The target is a Complex 1 LYR protein domain-containing protein from Agaricomycetes, or possibly one domain of it. Its site is a largely helical surface that mixes hydrophobic and basic side chains.

Target sequence: MSHPTPNSILRLYSSMLRTSRSFSSYNFREYFVRRTKSTFREIQAEKDPLRAASLFRKAAEEHTVLKRSALVNQLYGGWRLVVEKQKPVRQRSDS

The binder is an antibody Fv, starting from: VH: QVQLQQSGAEVKKPGSSVKVSCKASGGSISTYGISWVRQAPGQGLEWMGGISLLFDTANYAQKFQGRVTITADESTSTAYMELSSLRSEDTAVYYCAQYRPFGRNIDYWGKGTLVTVSS VL: SYVLTQPPSASGTPGQRVAISCSGSNSNLGSHYVHWYQQLPGAAPKLLIYSDSNRASGVPDRFSGSNSGTSASLAISRLQSEDEADYYCAAALLDEDTVVFGGGTKVTVL

Backbone model:
């Protein structure tokens, strides 16, 4: 498996930032934006192709979970979630 | 293809400041960063610093820490580099270039801005 | 304070292979991304090689790069007169989020 391309990393990062910014709670938005930046700093620093691909795949899986949490928040007005197990939902993220 | 348009040449006196602009067209400054690299006459390339709106960070080479400020205006797709307390050894061509945060490389260079500091 | 060292000059005749070394001030160069730039006389620099060994778009395959972990190298095979230029290595420092350029190597085609 080859190192993910810089453009593919950029697209996922931009998408995850949009999703993170969609949550209604300021604290959840701030948390998920910071977490997303930290995740992609780790990918940015990784030179080993196999490890970089693994980190990228994990980030993509996290984004899938984050999108579901954002959808649930929009449908039900947000919940209190266990942060380490589920991601809060997205606020008006058409930005 | 992105193009970087830099402001025109400047002549400055020692002790003053210069602010060079770098406007991106054909692309968005919000999806990549801008690095600033200078080259004194007959000398090599010297990285000064850069800005990334994706990470909301600006970083500077230690040599320039305290004298250089790099900013960006996303609405105009323009980055700026301001160098203060100018000295004659700051005479150089100042380049801006696209910084790709996930490749950590510098690509697509502007044509450069000559800043002359006369003593 | 990280320093990249390049030879100040290199030369060859057309058709020869020329290699340019780039040594870091410690043995940790392999953990950084190394890039190579070409600067033709009177022009802005141009990216040749990124992330140790990848050619930038439009760069001929006679340019190649490598990073052994303690030093990096740019090789120009089948040297041509248009390859006469200054060449710079650069390292993106993972632990400082900064970039350092080598001092440059002037390649002369004899």
């Amino acid at each position: 498996m080859s190192h993910p391309t810089p453009n593919s990393i950029l697209r996922l990062y931009s998408s995850m930032l949009r999703t993170s910014r969609s949550f209604s709670s300021y604290n959840f938005r701030e948390y998920f934006v910071r977490r997303t930046k930290s995740t992609f700093r780790e990918i940015q620093a990784e030179k080993d192709p196999l490890r970089a691909a693994s980190l990228f795949r994990k980030a993509a899986e996290e984004h899938t979970v984050l999108k579901r949490s954002a959808l649930v928040n929009q449908l039900y007005g947000g919940w209190r979630l266990v942060v380490e197990k589920q991601k809060p939902v997205r606020q008006r993220s058409d930005s | 293809q992105v193009q970087l348009q830099q402001s025109g040449a400047e002549v400055k006196k020692p002790g003053s400041s210069v602010k060079v602009s770098c406007k991106a067209s054909g692309g968005s400054i919000s999806t990549y960063g801008i690095s600033w690299v200078r080259q004194a006459p007959g000398q090599g390339l010297e990285w000064m610093g850069g800005i990334s709106l994706l990470f909301d960070t600006a970083n500077y080479a230690q040599k320039f820490q305290g004298r250089v400020t790099i900013t960006a205006d996303e609405s105009t797709s323009t980055a700026y580099m301001e160098l203060s307390s100018l000295r004659s050894e700051d005479t150089a061509v100042y380049y801006c270039a696209q910084y790709r945060p996930f490749g950590r490389n510098i690509d697509y260079w502007g044509k450069g801005t000559l800043v002359t500091v006369s003593s | 304070s990280y320093v990249l060292t390049q030879p100040p000059s290199a030369s060859g005749t057309p058709g020869q292979r020329v290699a340019i070394s780039c040594s870091g001030s410690n043995s940790n160069l392999g953990s950084h991304y190394v890039h190579w730039y070409q600067q033709l006389p009177g022009a802005a620099p141009k990216l040749l090689i990124y992330s140790d060994s990848n050619r930038a778009s439009g760069v001929p395959d006679r340019f190649s790069g490598s990073n052994s972990g303690t030093s990096a190298s740019l090789a120009i095979s089948r040297l041509q007169s248009e390859d006469e230029a200054d060449y710079y290595c650069a390292a993106a420092l993972l632990d400082e989020d900064t970039v350092v350029f080598g001092g440059g190597t002037k390649v002369t085609v004899l």

Binder residues carry H: for the heavy chain or L: for the light chain and are numbered sequentially along each chain, not by an antibody scheme. Target residues have no prefix. All structures and outcomes here are computed, with nothing measured in an assay.

At the start, H:F102 in CDR-H3 lies against P6, I9, L10, Y13, F40 and Q44, while H:L54 and H:F55 in CDR-H2 cover L10, Y13, K37 and R41. The light chain meets R41, A45 and K47. Each candidate is made from, and compared with, the best design so far, called the parent sequence.

H:D56V, in CDR-H2, is predicted to weaken binding greatly. The aspartate forms a salt bridge with K37, and with valine the binder has no reliable placement. A hydrophobic side chain cannot balance the lysine's charge, which probably accounts for the loss.

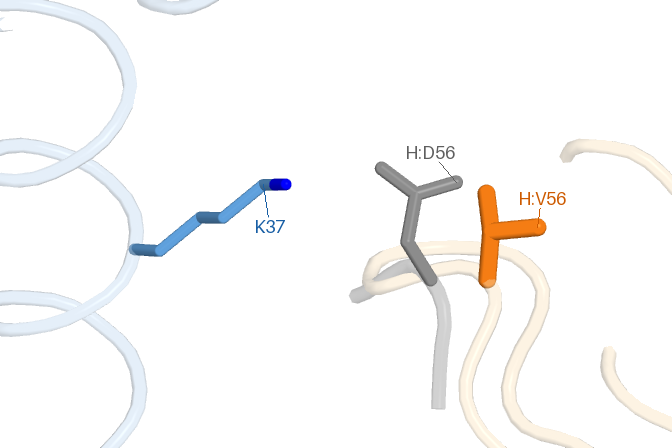
H:D56V near K37, with the variant laid onto the parent's pose, the old side chain in gray, the new one in orange and target residues in blue. Each close-up shows one of several predicted models, with close polar atoms joined by dashes; a bond that most other predictions lack is treated as absent in the text.

H:Y99S, in CDR-H3, is predicted to be harmful. The tyrosine only grazes Q44, yet the serine variant's pose is uncertain. So light a contact explains little, and the ring may instead help support the loop.

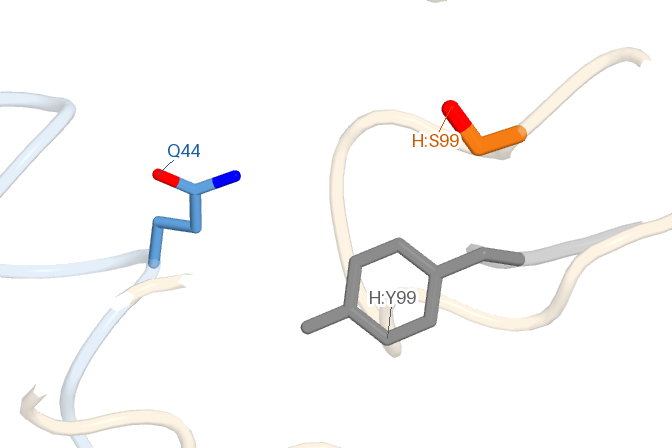
H:Y99S shown with Q44.

The CDR-L1 edit L:H32N is predicted to strengthen binding, and it enters the parent sequence. Histidine and asparagine both make a backbone hydrogen bond to K47, so the contacts do not account for the gain. The smaller polar side chain may simply fit the loop better.

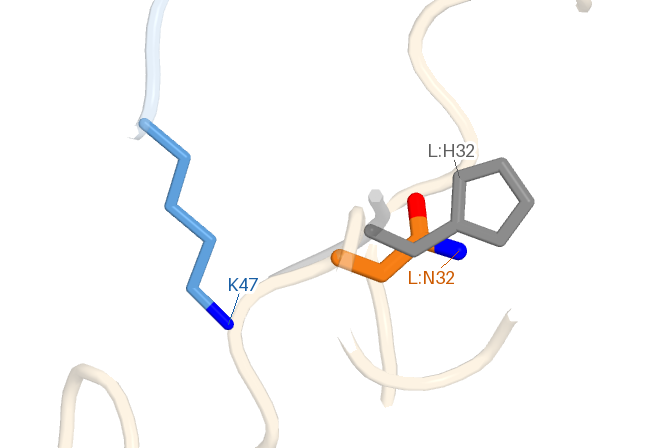
L:H32N shown with K47.

H:S30E, in CDR-H1, is predicted to be harmless but no real help. The serine has no stable contact, whereas glutamate forms a salt bridge with R21. The pose shifts, bringing H:F55 to Q44 and both L:L94 and L:D95 to K47, but H:L54 leaves L10 and H:F55 leaves Y13 and K37. Gains and losses appear to cancel, and the edit is not kept.

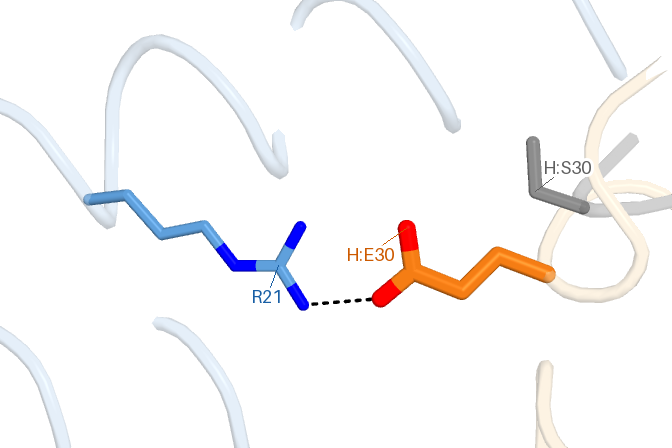
H:S30E shown with R21.

Combining H:S30E with H:P101N in CDR-H3 and L:S31K in CDR-L1 is predicted to be helpful, and all three join the parent sequence. This time H:E30 finds no lasting partner. H:N101 keeps the proline's backbone hydrogen bond to Q44, L:K31 brushes K47 as the serine does, and L:L94 loses its packing on Q44. These contacts do not explain the improvement, and no single edit can take the credit.

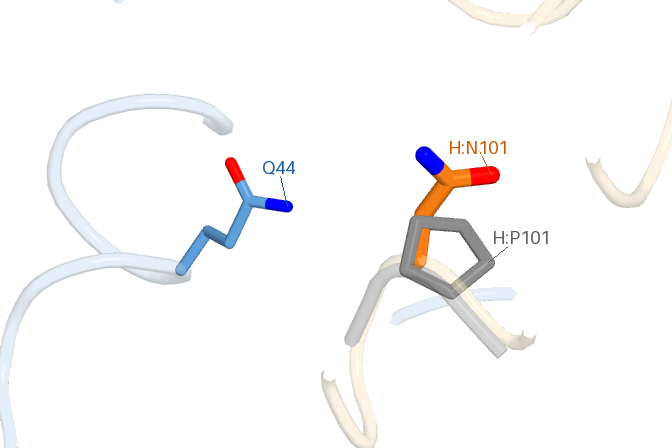
H:P101N shown with Q44.

The next candidate carries H:L54V, H:G103Y and L:Y33F, and is predicted to weaken binding. The shorter H:V54 keeps its packing and backbone hydrogen bond with Y13 but no longer reaches L10. In CDR-H3, H:Y103 packs against P6 and hydrogen-bonds to N7, where glycine hardly meets P6. In CDR-L1, L:F33 loses the tyrosine's contact with K47.

Elsewhere, H:R104 gains hydrogen bonds to the backbone of Q44 and E46, while H:F102 parts from Y13 and L:D97 from R41. The losses seem to outweigh the gains, though the edits cannot be judged separately, and none is kept.

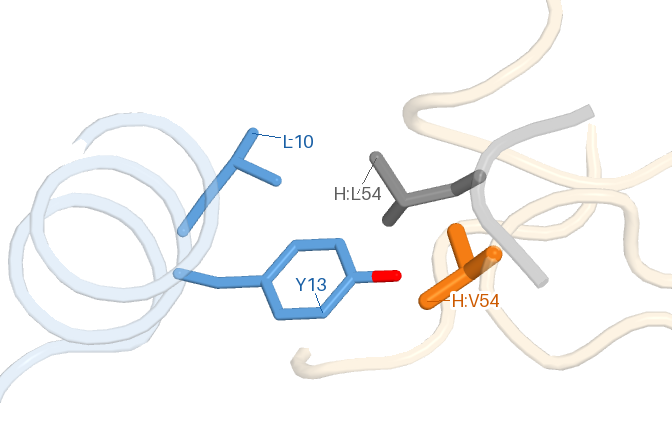
H:L54V shown with L10 and Y13.

Predicted binding is essentially unchanged by H:T31S in CDR-H1, and the parent sequence stays as it is. Both residues make only glancing contact with L10, so the threonine's methyl group seems to add little. A new salt bridge from H:D56 to R21 and renewed packing of L:L94 on Q44 bring no net benefit.

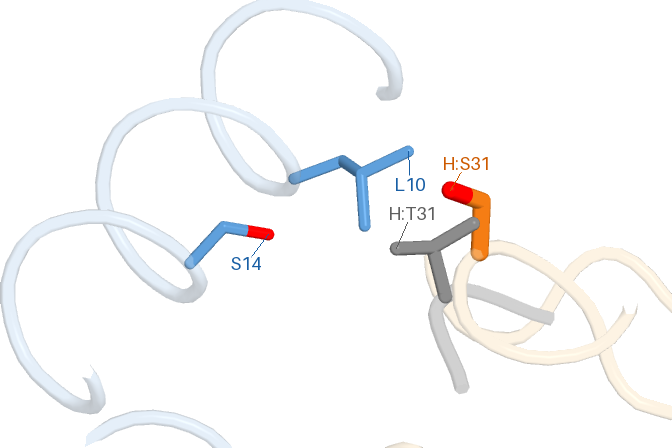
H:T31S shown with L10 and S14.

H:L54Y is predicted to be very harmful. The leucine nestles against L10 and Y13, with a backbone hydrogen bond to Y13, and the tyrosine variant has no trustworthy pose. A long, rigid ring with a polar tip may fit poorly where leucine lies on the helix.

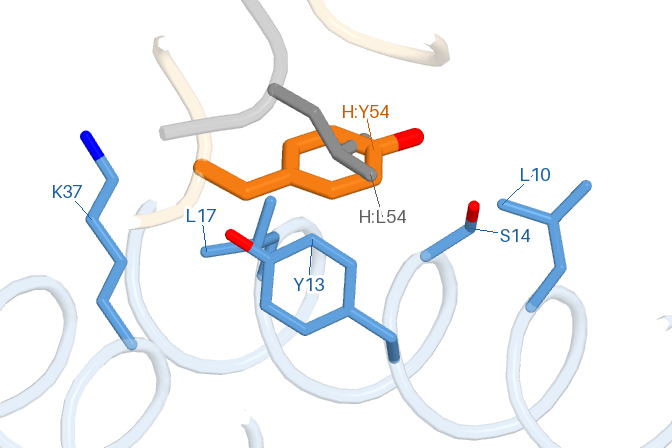
H:L54Y shown with L10, Y13, S14, L17 and K37.

With H:G103I, binding is predicted to weaken sharply. Isoleucine packs against P6, N7 and L10, much more than glycine reaches, but the pose moves. H:E30 gains Y13 and R21, and H:T31 gains S14, while H:L54 loses its L10 packing and its hydrogen bond to Y13, and H:F55 comes off Y13. The loop may need glycine's small size or backbone freedom beside H:F102.

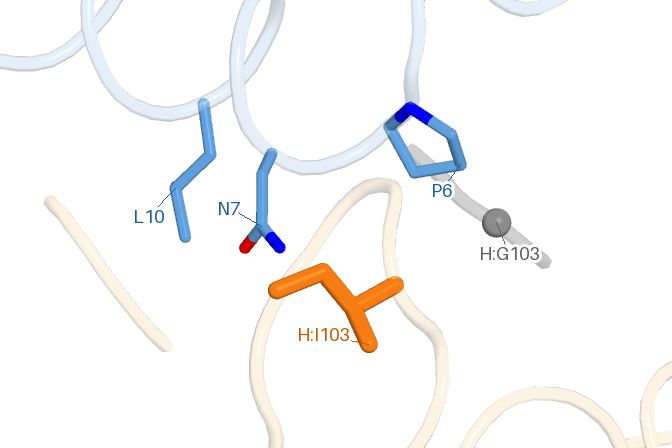
H:G103I shown with P6, N7 and L10.

Together, H:L54N, H:F55Y and L:N32R are predicted to weaken binding severely, and no dependable pose emerges. In the parent, H:L54 covers L10 and Y13, H:F55 lies against Y13, K37, F40 and R41, and L:N32 has its backbone hydrogen bond to K47. Making the hydrophobic tip of CDR-H2 more polar could be costly, as could placing arginine near a lysine, but this candidate cannot separate the two.

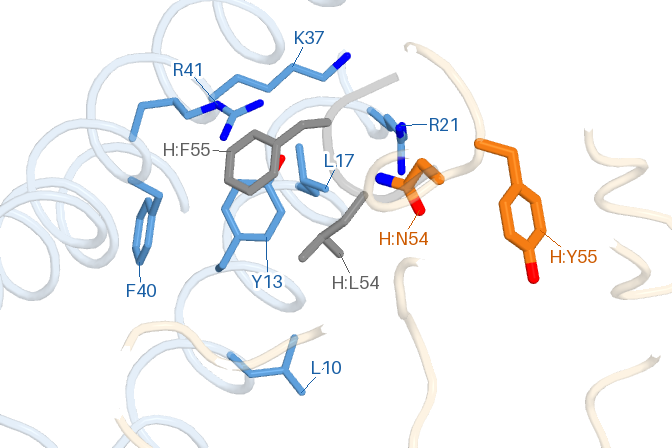
H:L54N and H:F55Y near L10, Y13, K37, F40 and R41, with the variant laid onto the parent's pose.

H:F102Y is predicted to do great harm. The phenylalanine sits among P6, I9, L10, Y13, F40 and Q44, and adding just a hydroxyl leaves the model unable to place the binder with confidence. This mostly hydrophobic pocket probably lacks either the room or a hydrogen-bond partner for that group.

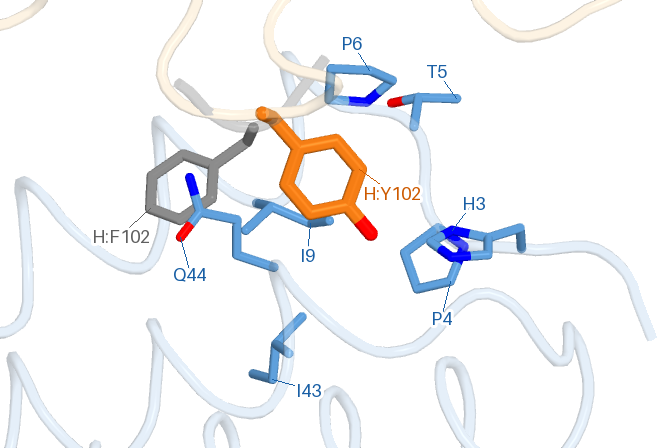
H:F102Y near P4, T5, P6, I9, I43 and Q44, with the variant laid onto the parent's pose.

H:T31Y is predicted to be neutral and is not carried forward. Tyrosine packs against S14, where threonine only skims L10. H:E30 gains a salt bridge with R21, while H:L54 loses L10. Since both serine and tyrosine are tolerated, this position seems to have room to spare in this parent.

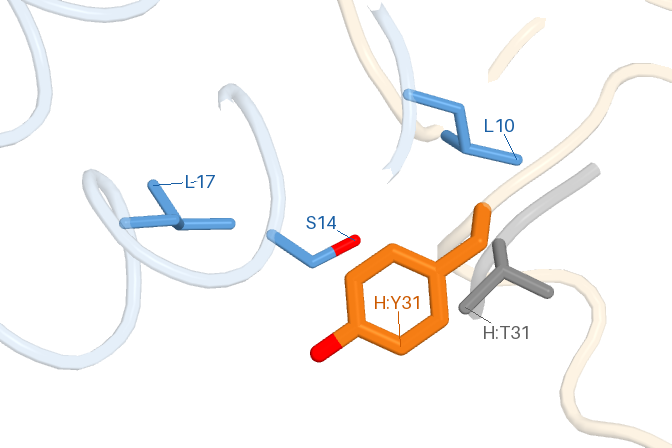
H:T31Y shown with L10, S14 and L17.

For H:G103T, the prediction is much weaker binding. Threonine packs more closely on P6 than glycine does, H:T31 gains L10, and H:R104 hydrogen-bonds to the backbone of Q44. However, H:F102 loses Y13 and H:F55 loses K37. As with isoleucine and tyrosine here, extra contact with P6 comes with lost packing on Y13, which suggests that a side chain disturbs the surrounding fit.

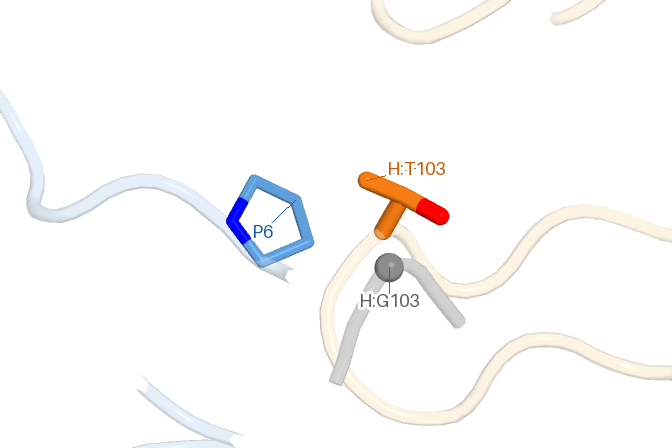
H:G103T shown with P6.

H:T57P, in CDR-H2, is predicted to be strongly harmful. The threonine makes only marginal contact with R41, but the proline variant cannot be placed reliably. Proline restricts the backbone and removes an amide hydrogen, so it may distort the loop that presents H:L54, H:F55 and H:D56.

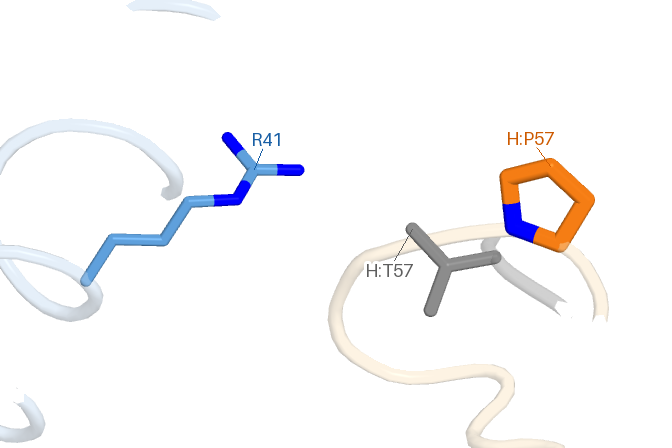
H:T57P shown with R41.

The CDR-H3 edit H:R104N is predicted to weaken binding. Arginine packs against Q44, whereas asparagine hydrogen-bonds to that residue, including its backbone. Hydrogen bonds at an exposed site compete with water, and these may not repay the loss of arginine's long packing surface.

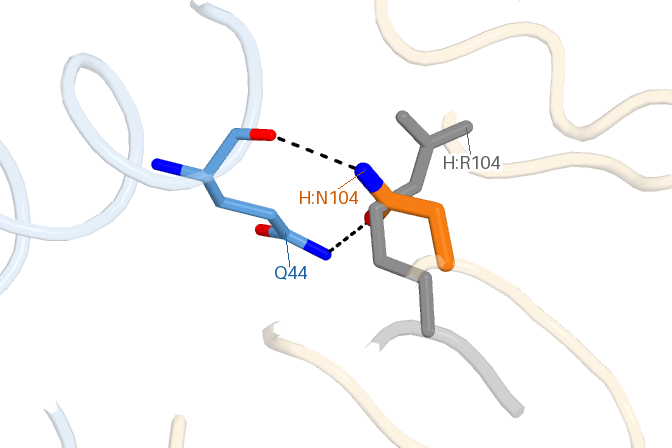
H:R104N shown with Q44.

A candidate with H:R104S, L:K31S and L:L94G is predicted to be very harmful. All three shorten side chains: H:R104 packs on Q44, L:K31 lightly meets K47, and L:L94 in CDR-L3 rests on A45. The variant's pose is unresolved. Lost packing along this edge is a plausible cause, though each edit's share is unknown.

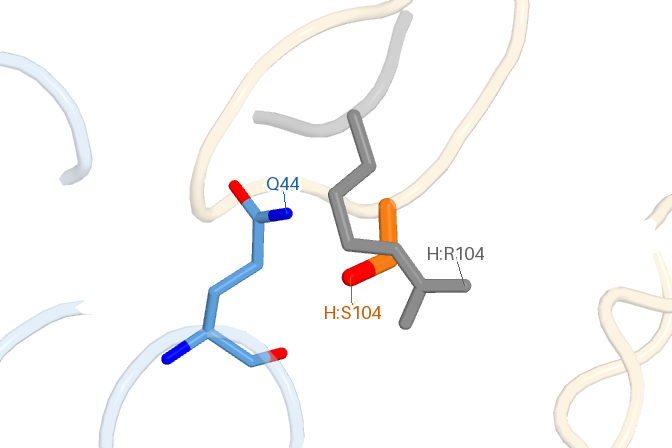
H:R104S shown with Q44.

H:R100N, in CDR-H3, is predicted to strengthen binding greatly, and this candidate becomes the parent sequence. Arginine hydrogen-bonds to N7. Asparagine does too, and it also hydrogen-bonds to the backbone of P6 and packs against P6 and L10. The short, neutral amide probably lets the loop sit closer to the start of this helix.

The pose shifts as well. H:E30 now packs on L17 and K37 and forms salt bridges with R21 and K37. H:L54 gives up L10 and its hydrogen bond to Y13, and H:F55 moves off Y13. Similar losses accompany H:G103I, so those contacts alone do not decide the outcome.

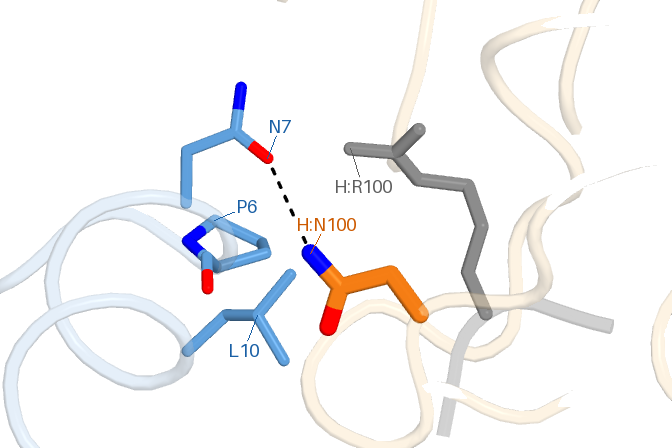
H:R100N shown with P6, N7 and L10.

Making H:E30L, H:F55W and H:R104H together is predicted to weaken binding markedly, so none is kept. Leucine retains the packing on L17 but loses the glutamate's contact with K37 and its salt bridge with R21. Tryptophan packs on R41 and Q44 just as phenylalanine does. Histidine scarcely reaches Q44, to which arginine hydrogen-bonds in this parent. H:D56 picks up a salt bridge with K37, apparently too little to offset the lost polar contacts, although no edit is isolated.

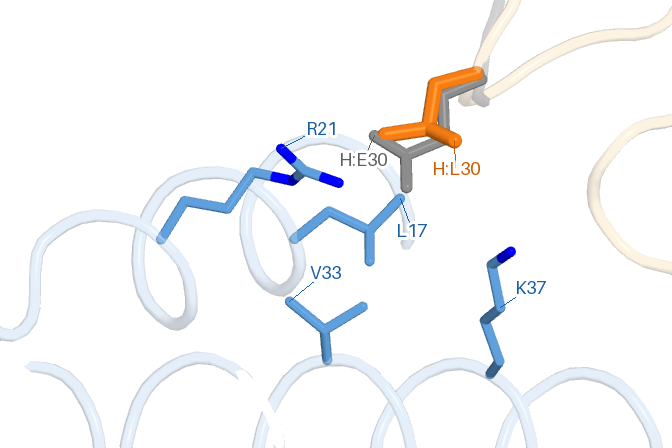
H:E30L shown with L17, R21, V33 and K37.

The best design overall carries H:S30E, H:R100N, H:P101N, L:S31K and L:H32N. It is predicted to bind far more strongly than the starting design, and its interface is modelled with confidence.

Final sequence: VH: QVQLQQSGAEVKKPGSSVKVSCKASGGSIETYGISWVRQAPGQGLEWMGGISLLFDTANYAQKFQGRVTITADESTSTAYMELSSLRSEDTAVYYCAQYNNFGRNIDYWGKGTLVTVSS VL: SYVLTQPPSASGTPGQRVAISCSGSNSNLGKNYVHWYQQLPGAAPKLLIYSDSNRASGVPDRFSGSNSGTSASLAISRLQSEDEADYYCAAALLDEDTVVFGGGTKVTVL

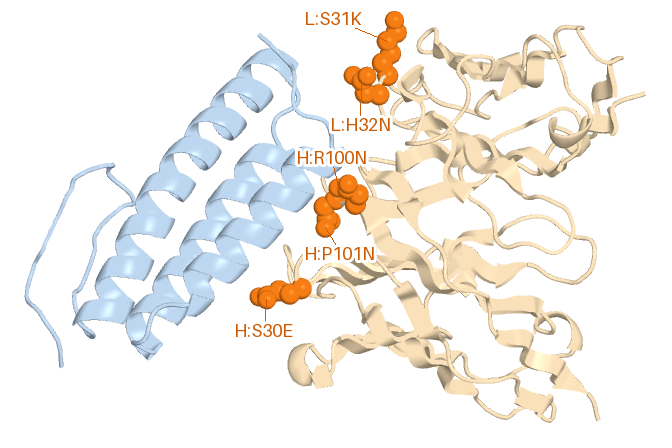
The whole final complex, with the target in pale blue, the binder in pale orange and side chains that differ from the start as orange spheres.

For this target, the predictions favor an interface led by the heavy chain. At its center, H:F102 places an unsubstituted aromatic ring among P6, I9, L10, Y13, F40 and Q44. Around it they favor a short, neutral amide at H:100 to engage P6, N7 and L10, glycine at H:103, and arginine at H:104 against Q44. H:N101 holds Q44 through a backbone hydrogen bond.

The favored CDR-H2 has a hydrophobic tip. In the final pose, H:L54 lies on Y13, K37, F40 and R41, and H:F55 on R41 and Q44. Acidic residues meet the target's positive charges, H:D56 pairing with R41 and H:E30 with R21 and K37, although glutamate at H:30 brings no predicted gain when added alone. H:T31 and H:Y32 cover Y13, S14 and L10. The light chain's clear contact in this pose is the framework residue L:Y50 on P6, while the predicted benefit of L:N32 remains unexplained.

The predictions argue against a hydroxyl on the ring at H:102, tyrosine at H:54, branched side chains at H:103, proline at H:57, replacing the acid at H:56 with valine, and shortening H:Y99 or H:R104. Most of these edits are tested only before the final shift in pose, so they may behave differently in the final design. Throughout, a new contact is a poor guide to predicted binding unless the rest of the interface accommodates it.